# Editing a nanobody against a phage protein

Target, a phage protein or possibly one domain of it: MELKDFTEKEQEQINQGLSTAEISDKEAAKKILALVPEEWIKRIPFFVRGHATTKTVERVAKQYPELYAVAKQQGELPDKEREELRVIMTSIFEEKMNKHKIK

Starting nanobody, numbered sequentially along the chain: EVQLVESGGGVVQPGGSLRLSCAASGFLSSVDPLYWYRQAAGIERELIASIVVSRRIKYADSVKGRFTISRDNSENTMYLQMNSLRAEDTGLYYCVKSPYWRASGPPDEDDAHWGQGTLVTVSS

Modelled complex:
Amino acid sequence: MELKDFTEKEQEQINQGLSTAEISDKEAAKKILALVPEEWIKRIPFFVRGHATTKTVERVAKQYPELYAVAKQQGELPDKEREELRVIMTSIFEEKMNKHKIK
Amino acid sequence: EVQLVESGGGVVQPGGSLRLSCAASGFLSSVDPLYWYRQAAGIERELIASIVVSRRIKYADSVKGRFTISRDNSENTMYLQMNSLRAEDTGLYYCVKSPYWRASGPPDEDDAHWGQGTLVTVSS
Repeated sequence: MELKDFTEKEQEQINQGLSTAEISDKEAAKKILALVPEEWIKRIPFFVRGHATTKTVERVAKQYPELYAVAKQQGELPDKEREELRVIMTSIFEEKMNKHKIK
Repeated sequence: EVQLVESGGGVVQPGGSLRLSCAASGFLSSVDPLYWYRQAAGIERELIASIVVSRRIKYADSVKGRFTISRDNSENTMYLQMNSLRAEDTGLYYCVKSPYWRASGPPDEDDAHWGQGTLVTVSS
């Protein structure tokens, strides 16, 4: 298989050493949720935890589409985007915990 | 649904200062993107400042160093401190809440919530 067998976009990515594939929304959400302390997530009742965390990541994907696109790339989040997402995610969790008086 | 009301506009001499306020009624999350726009007569609206979770602040080059955007979540209010005002700063100033943040440029105006504006006149 030669370089010319790929699309123009794929050829450009290969020449730059970039992956041609995105990860799933589920894997991107896992990457983003890992930025929140595990003990904060465990404070959510187990039977609603999946829904609550999914809704939070969907909110971030809608409000910060460029950051979410970075999370959809293979590999670890770059340092700058990781810190930005961490601040956003922890701010949302703190807001929810204060609103619901979760300790 | 949020409602935004600007205040603090007025007439000021060149070199003077004004502080604009944008009060929000209803829920306003600390992660919601907020903006100040201005519009001079006969000119397109200009994005002049933006703020998301107090650490992500951007300014247009025309106001950088003179204007300061800030936010007080306890009072549900955003501010624009305007110093060293010039005649070209005259215009109608709007506060804006957008559904999303975009580092590459201003948000789509059609999806945003706009205040009604407060008039700033810089005149000798």

All structures and binding outcomes were predicted by computation, and none was measured in an experiment.

1. The first round applied S29R+P33H to CDR1 of the starting design, which served as the reference. Binder Ser29 hydrogen-bonded to target Arg59 and Glu95, while Pro33 grazed target Gln63. The variant was expected to be a much weaker binder and was discarded. It could not be placed reliably on the target. A long, positive side chain may have been unwelcome beside Arg59, though losing the proline could also have loosened the loop.

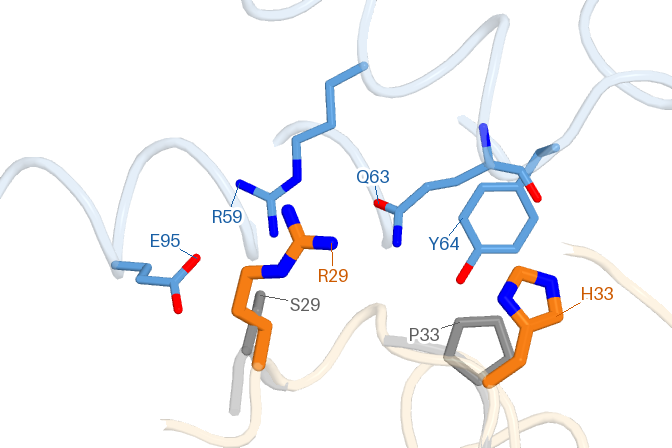
S29R+P33H overlaid on the reference pose, with old side chains gray, new ones orange, and target Arg59, Gln63, Tyr64 and Glu95 blue. Dashes in these pictures mark polar contacts in a single prediction; some don't hold up in repeat predictions, and the text doesn't count them.

2. F27N+W101L changed two aromatic binder residues. Phe27 in CDR1 rested against target Glu95, and Trp101 in CDR3 lay against target Tyr64 while bonding backbone to backbone with Gln63. A far weaker binder was expected, so the reference stood. No dependable complex emerged, perhaps because the smaller side chains could not cover the same surface as the rings.

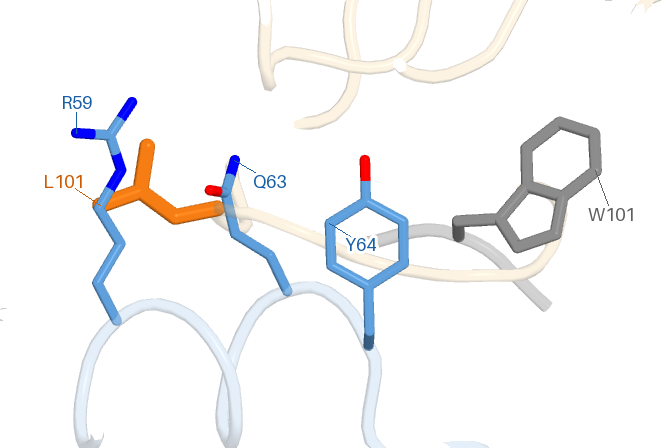
W101L superimposed on the reference pose near target Arg59, Gln63 and Tyr64.

3. In S30R+Y100T, the binder gave up Ser30, which brushed target Ser91 and Glu95, and Tyr100, which leaned on target Gln63 and Pro65. The pair was expected to make a much weaker binder and was dropped. Its binding position was uncertain. Lost ring packing or crowding by the arginine could have been responsible.

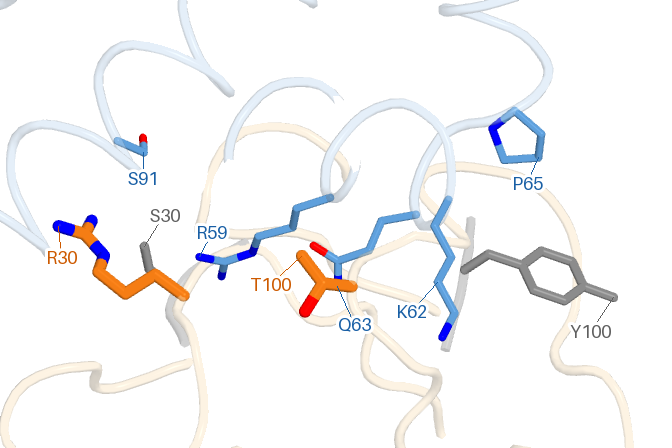
S30R+Y100T on the reference pose, with target Arg59, Lys62, Gln63, Pro65 and Ser91.

4. P99H+R102N altered CDR3, where Pro99 lightly touched target Lys62 and Gln63, and Arg102 just reached target Glu66. The expectation was a weaker binder, and neither edit was kept. The variant had no reliable pose, and the sparse original contacts offered little explanation.

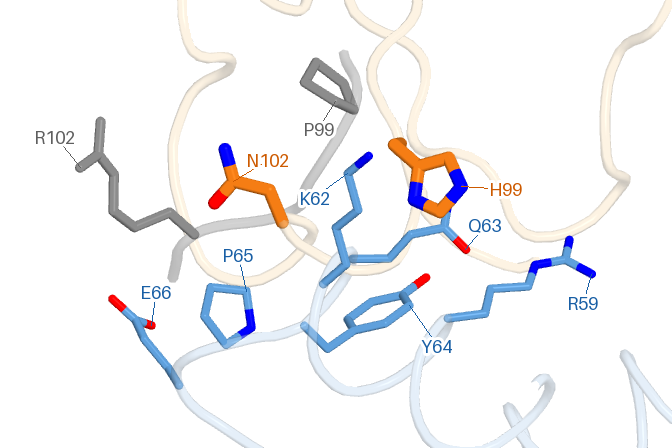
P99H+R102N overlaid on the reference pose beside target Arg59 and Lys62 through Glu66.

5. F27T+D32P replaced the binder's Phe27, which lay against target Glu95, and Asp32, which hydrogen-bonded to target Gln63. This variant, expected to be a far weaker binder, was set aside. Its contacts could not be established. Proline cannot reproduce aspartate's side-chain bond and may have distorted CDR1, while threonine offers less packing surface than phenylalanine.

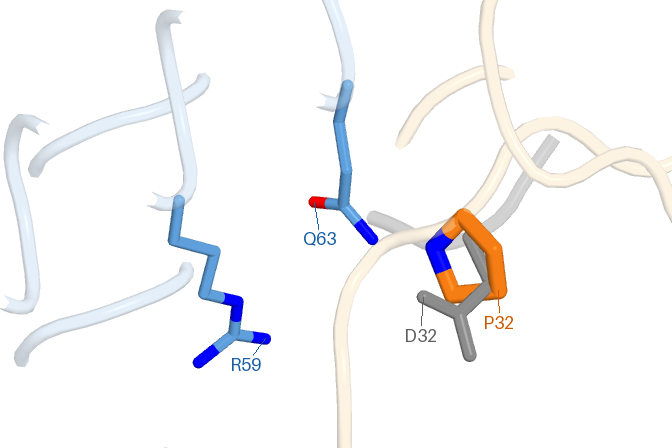
D32P with target Arg59 and Gln63.

6. D32N+P99T edited two binder neighbors of target Gln63: Asp32, hydrogen-bonded to it, and Pro99, in glancing contact with it and Lys62. The result was expected to be a much weaker binder, leaving the reference unchanged. No trustworthy pose was found. Asparagine keeps aspartate's size but not its charge, which may have mattered near target Arg59, although the threonine could equally have been at fault.

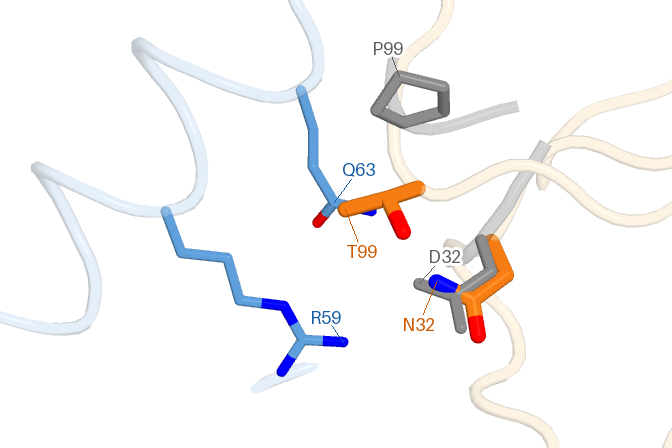
D32N+P99T with target Arg59 and Gln63.

7. D32E+S104K exchanged binder Asp32 and Ser104, hydrogen-bond partners of target Gln63 and Glu66, respectively. A much weaker binder was expected, and the edits were dropped. The complex was poorly defined. Glutamate retained the negative charge, so its extra length, the lysine in CDR3, or both probably disturbed the fit.

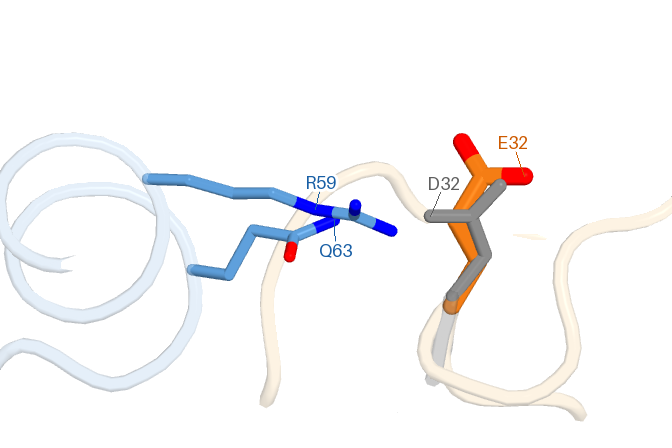
D32E beside target Arg59 and Gln63.

8. R56I+P99H changed CDR2 and CDR3. Binder Arg56 lay against target Glu84 and formed a salt bridge with it, while Pro99 skimmed target Lys62 and Gln63. The variant was expected to be a stronger binder and became the reference. Ile56 packed against target Glu84 and Ile88, and His99 made a backbone hydrogen bond to Gln63. These gains apparently outweighed the costs: the salt bridge vanished, binder Tyr100 left target Pro65, binder Ser104 lost its bond to Glu66, and binder Arg55 approached the like-charged target Arg86. P99H had also appeared in the weaker variant of round 4, which hinted that nonpolar packing at 56 mattered, without isolating it.

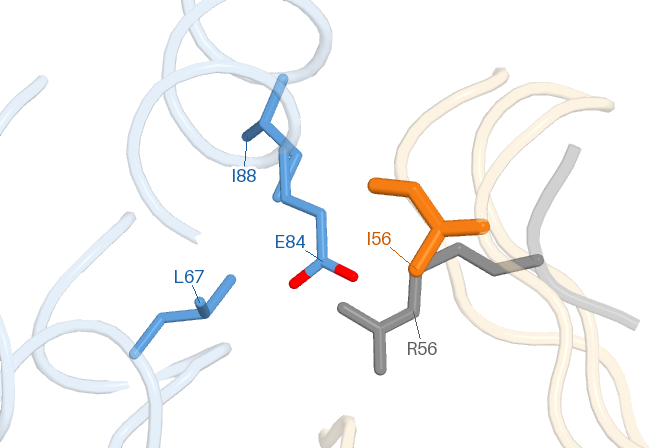
R56I with target Leu67, Glu84 and Ile88.

9. V53F+H99T replaced binder Val53, seated against target Val87 and Ser91, and His99, with its backbone bond to target Gln63. Expected to be a far weaker binder, this design was not retained. It had no convincing placement. Phenylalanine may have been too bulky against the target helix, and threonine at 99 had also accompanied a large loss in round 6.

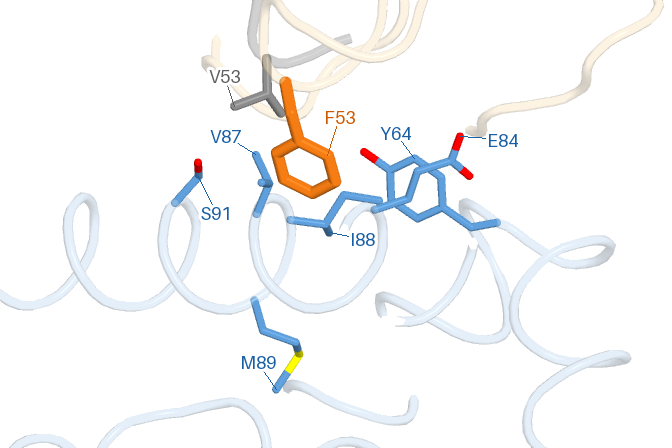
V53F on the reference pose, with target Tyr64, Val87, Ile88 and Ser91.

10. S29I+I56V altered binder Ser29, hydrogen-bonded to target Arg59 and Glu95, and Ile56, in contact with target Glu84 and Ile88. The expectation was a much weaker binder, so the reference stayed. The new contacts were unresolved. Isoleucine lacks serine's hydroxyl, and valine may have been too short to reach Ile88.

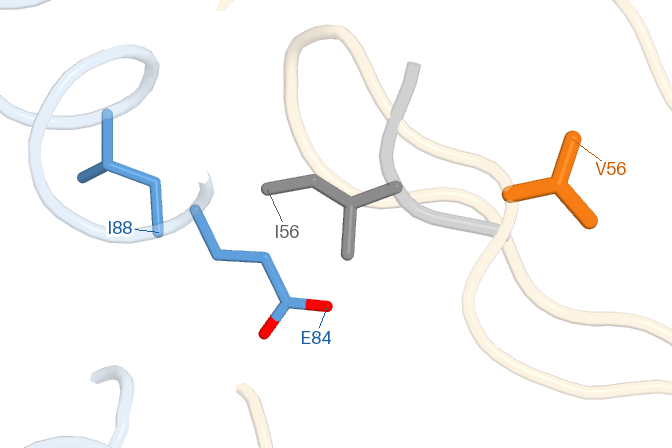
I56V superimposed on the reference pose near target Glu84 and Ile88.

11. S29N+A103R changed the same serine, partner of target Arg59 and Glu95, and binder Ala103, which had a backbone bond to target Glu66. The variant was expected to be a weaker binder and was discarded. Asn29 kept the bond to Arg59 but lost Glu95. Arg103 retained the backbone bond, packed against target Leu67 and Glu81, and formed salt bridges with Glu81 and Glu84, while binder Trp101 also reached Leu67. Losing Glu95, or bringing Arg103 near positive target Lys80, may have cost more than the added contacts returned.

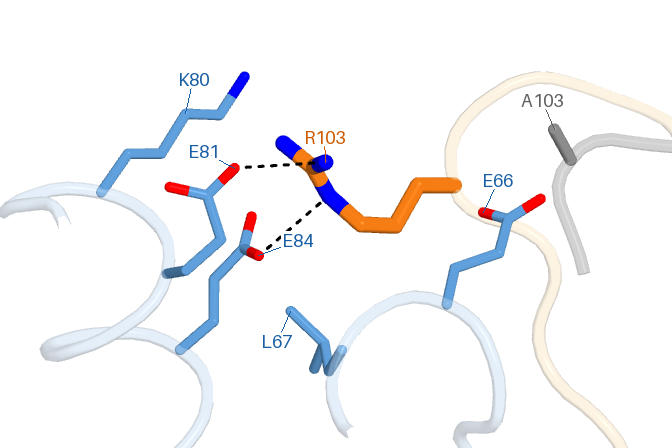
A103R with target Glu66, Leu67, Lys80, Glu81 and Glu84.

12. V31L+W101Y edited CDR1 and CDR3. Binder Val31 made backbone bonds to target Gln63 and Tyr64 and touched Ile88 and Ile92; binder Trp101 paired with the Gln63 backbone and rested on Tyr64. A stronger binder was expected, and both edits entered the reference. Leu31 kept valine's contacts and added target Ser91, while Tyr101 preserved those of tryptophan. Binder Tyr100 gained packing against Gln63, though Ser29 lost its bond to target Arg59. Leucine plausibly filled the nonpolar patch better, but its share could not be separated from tyrosine's.

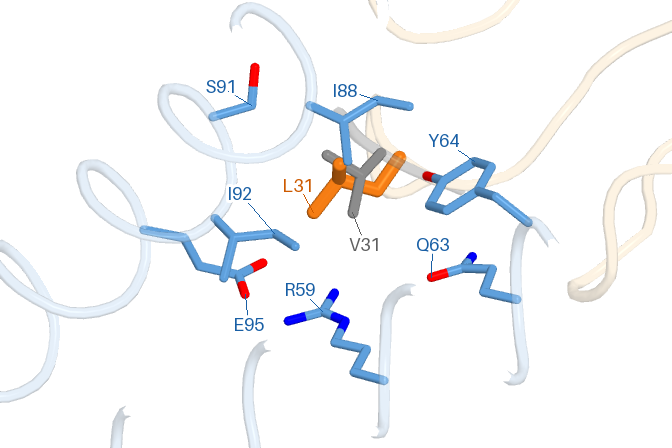
V31L with target Gln63, Tyr64, Ile88, Ser91 and Ile92.

13. R55T+K58R changed two positive CDR2 residues. Arg55 formed a salt bridge with target Glu83 and lay against Val87, while binder Lys58 sat near the like-charged target Lys80. This design was expected to be a stronger binder and took over as the reference. Thr55 only grazed Val87. Arg58 remained near Lys80 but formed a salt bridge with target Glu84. That pairing, or reduced positive charge near target Arg86, may have supplied the benefit.

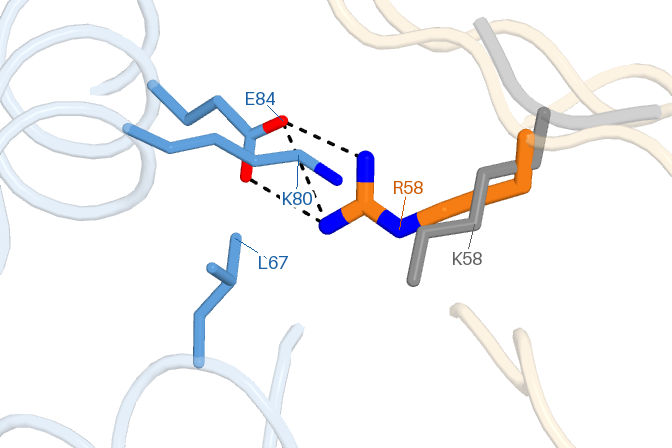
K58R with target Leu67, Lys80 and Glu84.

14. I56D+Y100I replaced binder Ile56, packed against target Glu84 and Ile88, and Tyr100, packed against target Lys62 and Gln63. A far weaker binder was expected, and the reference held. Asp56 put a negative charge beside Glu84, whose salt bridge with binder Arg58 disappeared, and Ile100 contacted target Pro65 instead. Repulsion and lost packing were the likely causes.

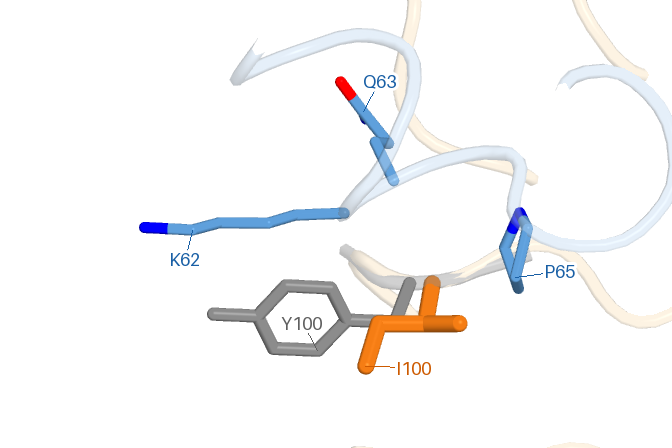
Y100I with target Lys62, Gln63 and Pro65.

15. L31R+Y101R introduced two arginines into the binder. Leu31 had nestled against target Ile88, Ser91 and Ile92, Tyr101 had rested on target Tyr64, and both had made backbone bonds to Gln63. The variant was expected to be a much weaker binder and was dropped. No reliable complex was obtained, probably because charged side chains suited these largely nonpolar surfaces poorly.

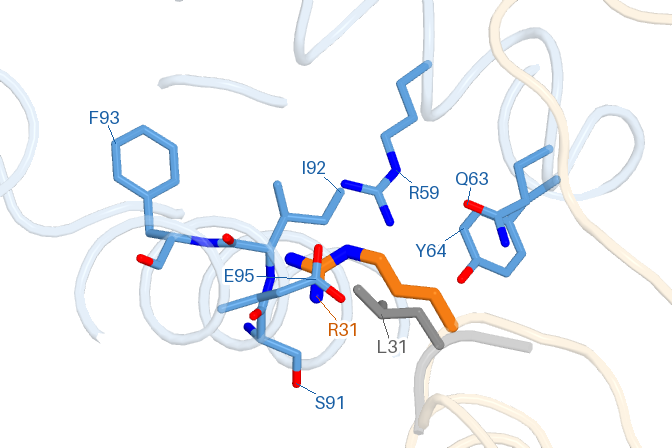
L31R overlaid on the reference pose near target Gln63, Tyr64, Ser91 and Ile92.

16. L31V+A103P altered binder Leu31, against target Ile88, Ser91 and Ile92, and Ala103, backbone-bonded to target Glu66. The pair was expected to give a far weaker binder and was not kept. Val31 retained its backbone bonds but lost Ser91. Pro103 scarcely reached Glu66, and binder Ser104 lost the bonds to that residue which it had recovered in the reference. New contacts from binder Ser29 to target Arg59 and binder Arg102 to target Pro65 did not compensate. Valine had been tolerated earlier, so suspicion fell mainly on proline, which lacks a backbone NH to donate.

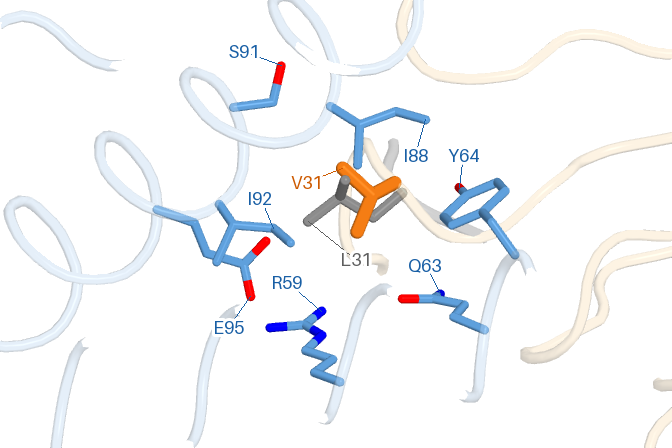
L31V with target Gln63, Tyr64, Ile88, Ser91 and Ile92.

17. L31D+Y100R exchanged binder Leu31, in contact with target Ile88, Ser91 and Ile92, and Tyr100, lying along target Lys62 and Gln63. The expectation was a much weaker binder, and the reference remained. The variant's position was undetermined. Burying aspartate against isoleucines was probably costly, and arginine may have been repelled by Lys62.

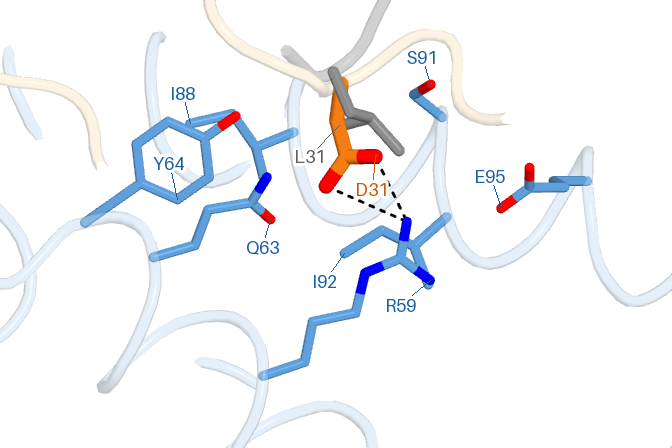
L31D with target Gln63, Tyr64, Ile88, Ser91 and Ile92.

The best design was the reference from round 13. It carried V31L+R55T+R56I+K58R+P99H+W101Y, had a confidently modelled interface, and was expected to be a much stronger binder than the starting nanobody.

Final nanobody: EVQLVESGGGVVQPGGSLRLSCAASGFLSSLDPLYWYRQAAGIERELIASIVVSTIIRYADSVKGRFTISRDNSENTMYLQMNSLRAEDTGLYYCVKSHYYRASGPPDEDDAHWGQGTLVTVSS

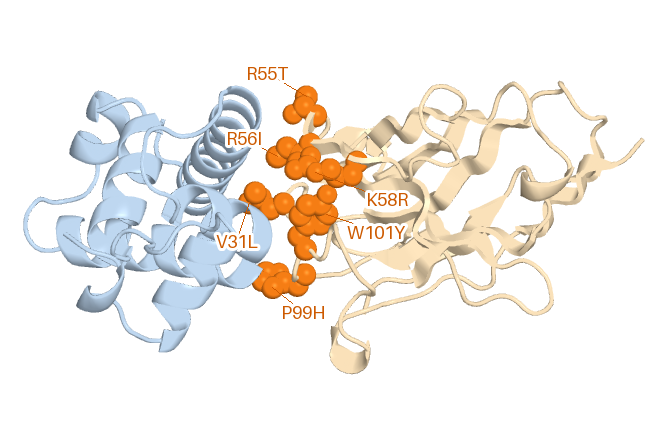
The final complex, with the target pale blue, the binder pale orange, and side chains that differ from the start as orange spheres.

The predictions favored a binder that combined nonpolar packing along the target helix from Val87 to Ile92 with hydrogen bonds to the stretch from Gln63 to Glu66. The helix was best served by aliphatic binder residues: leucine at 31, valine at 53 and isoleucine at 56. Nearby, binder Arg58, adopted together with Thr55, paired with target Glu84. Aromatic rings at binder positions 100 and 101 covered target Lys62 through Tyr64, helped by binder Val52. Backbone bonds at Leu31, His99, Tyr101 and Ala103 held the binder's loops to the target, while its short polar residues Ser29, Asp32 and Ser104 engaged target Glu95, Gln63 and Glu66, respectively.

The predictions disfavored variants with charge at binder position 31, aspartate or valine at 56, a bulky ring at 53, threonine at 99 or proline at 103. They also went against replacing Ser29 or Asp32 and removing the rings at 27, 100 or 101. Because the edits came in pairs, each single-position preference remained an inference.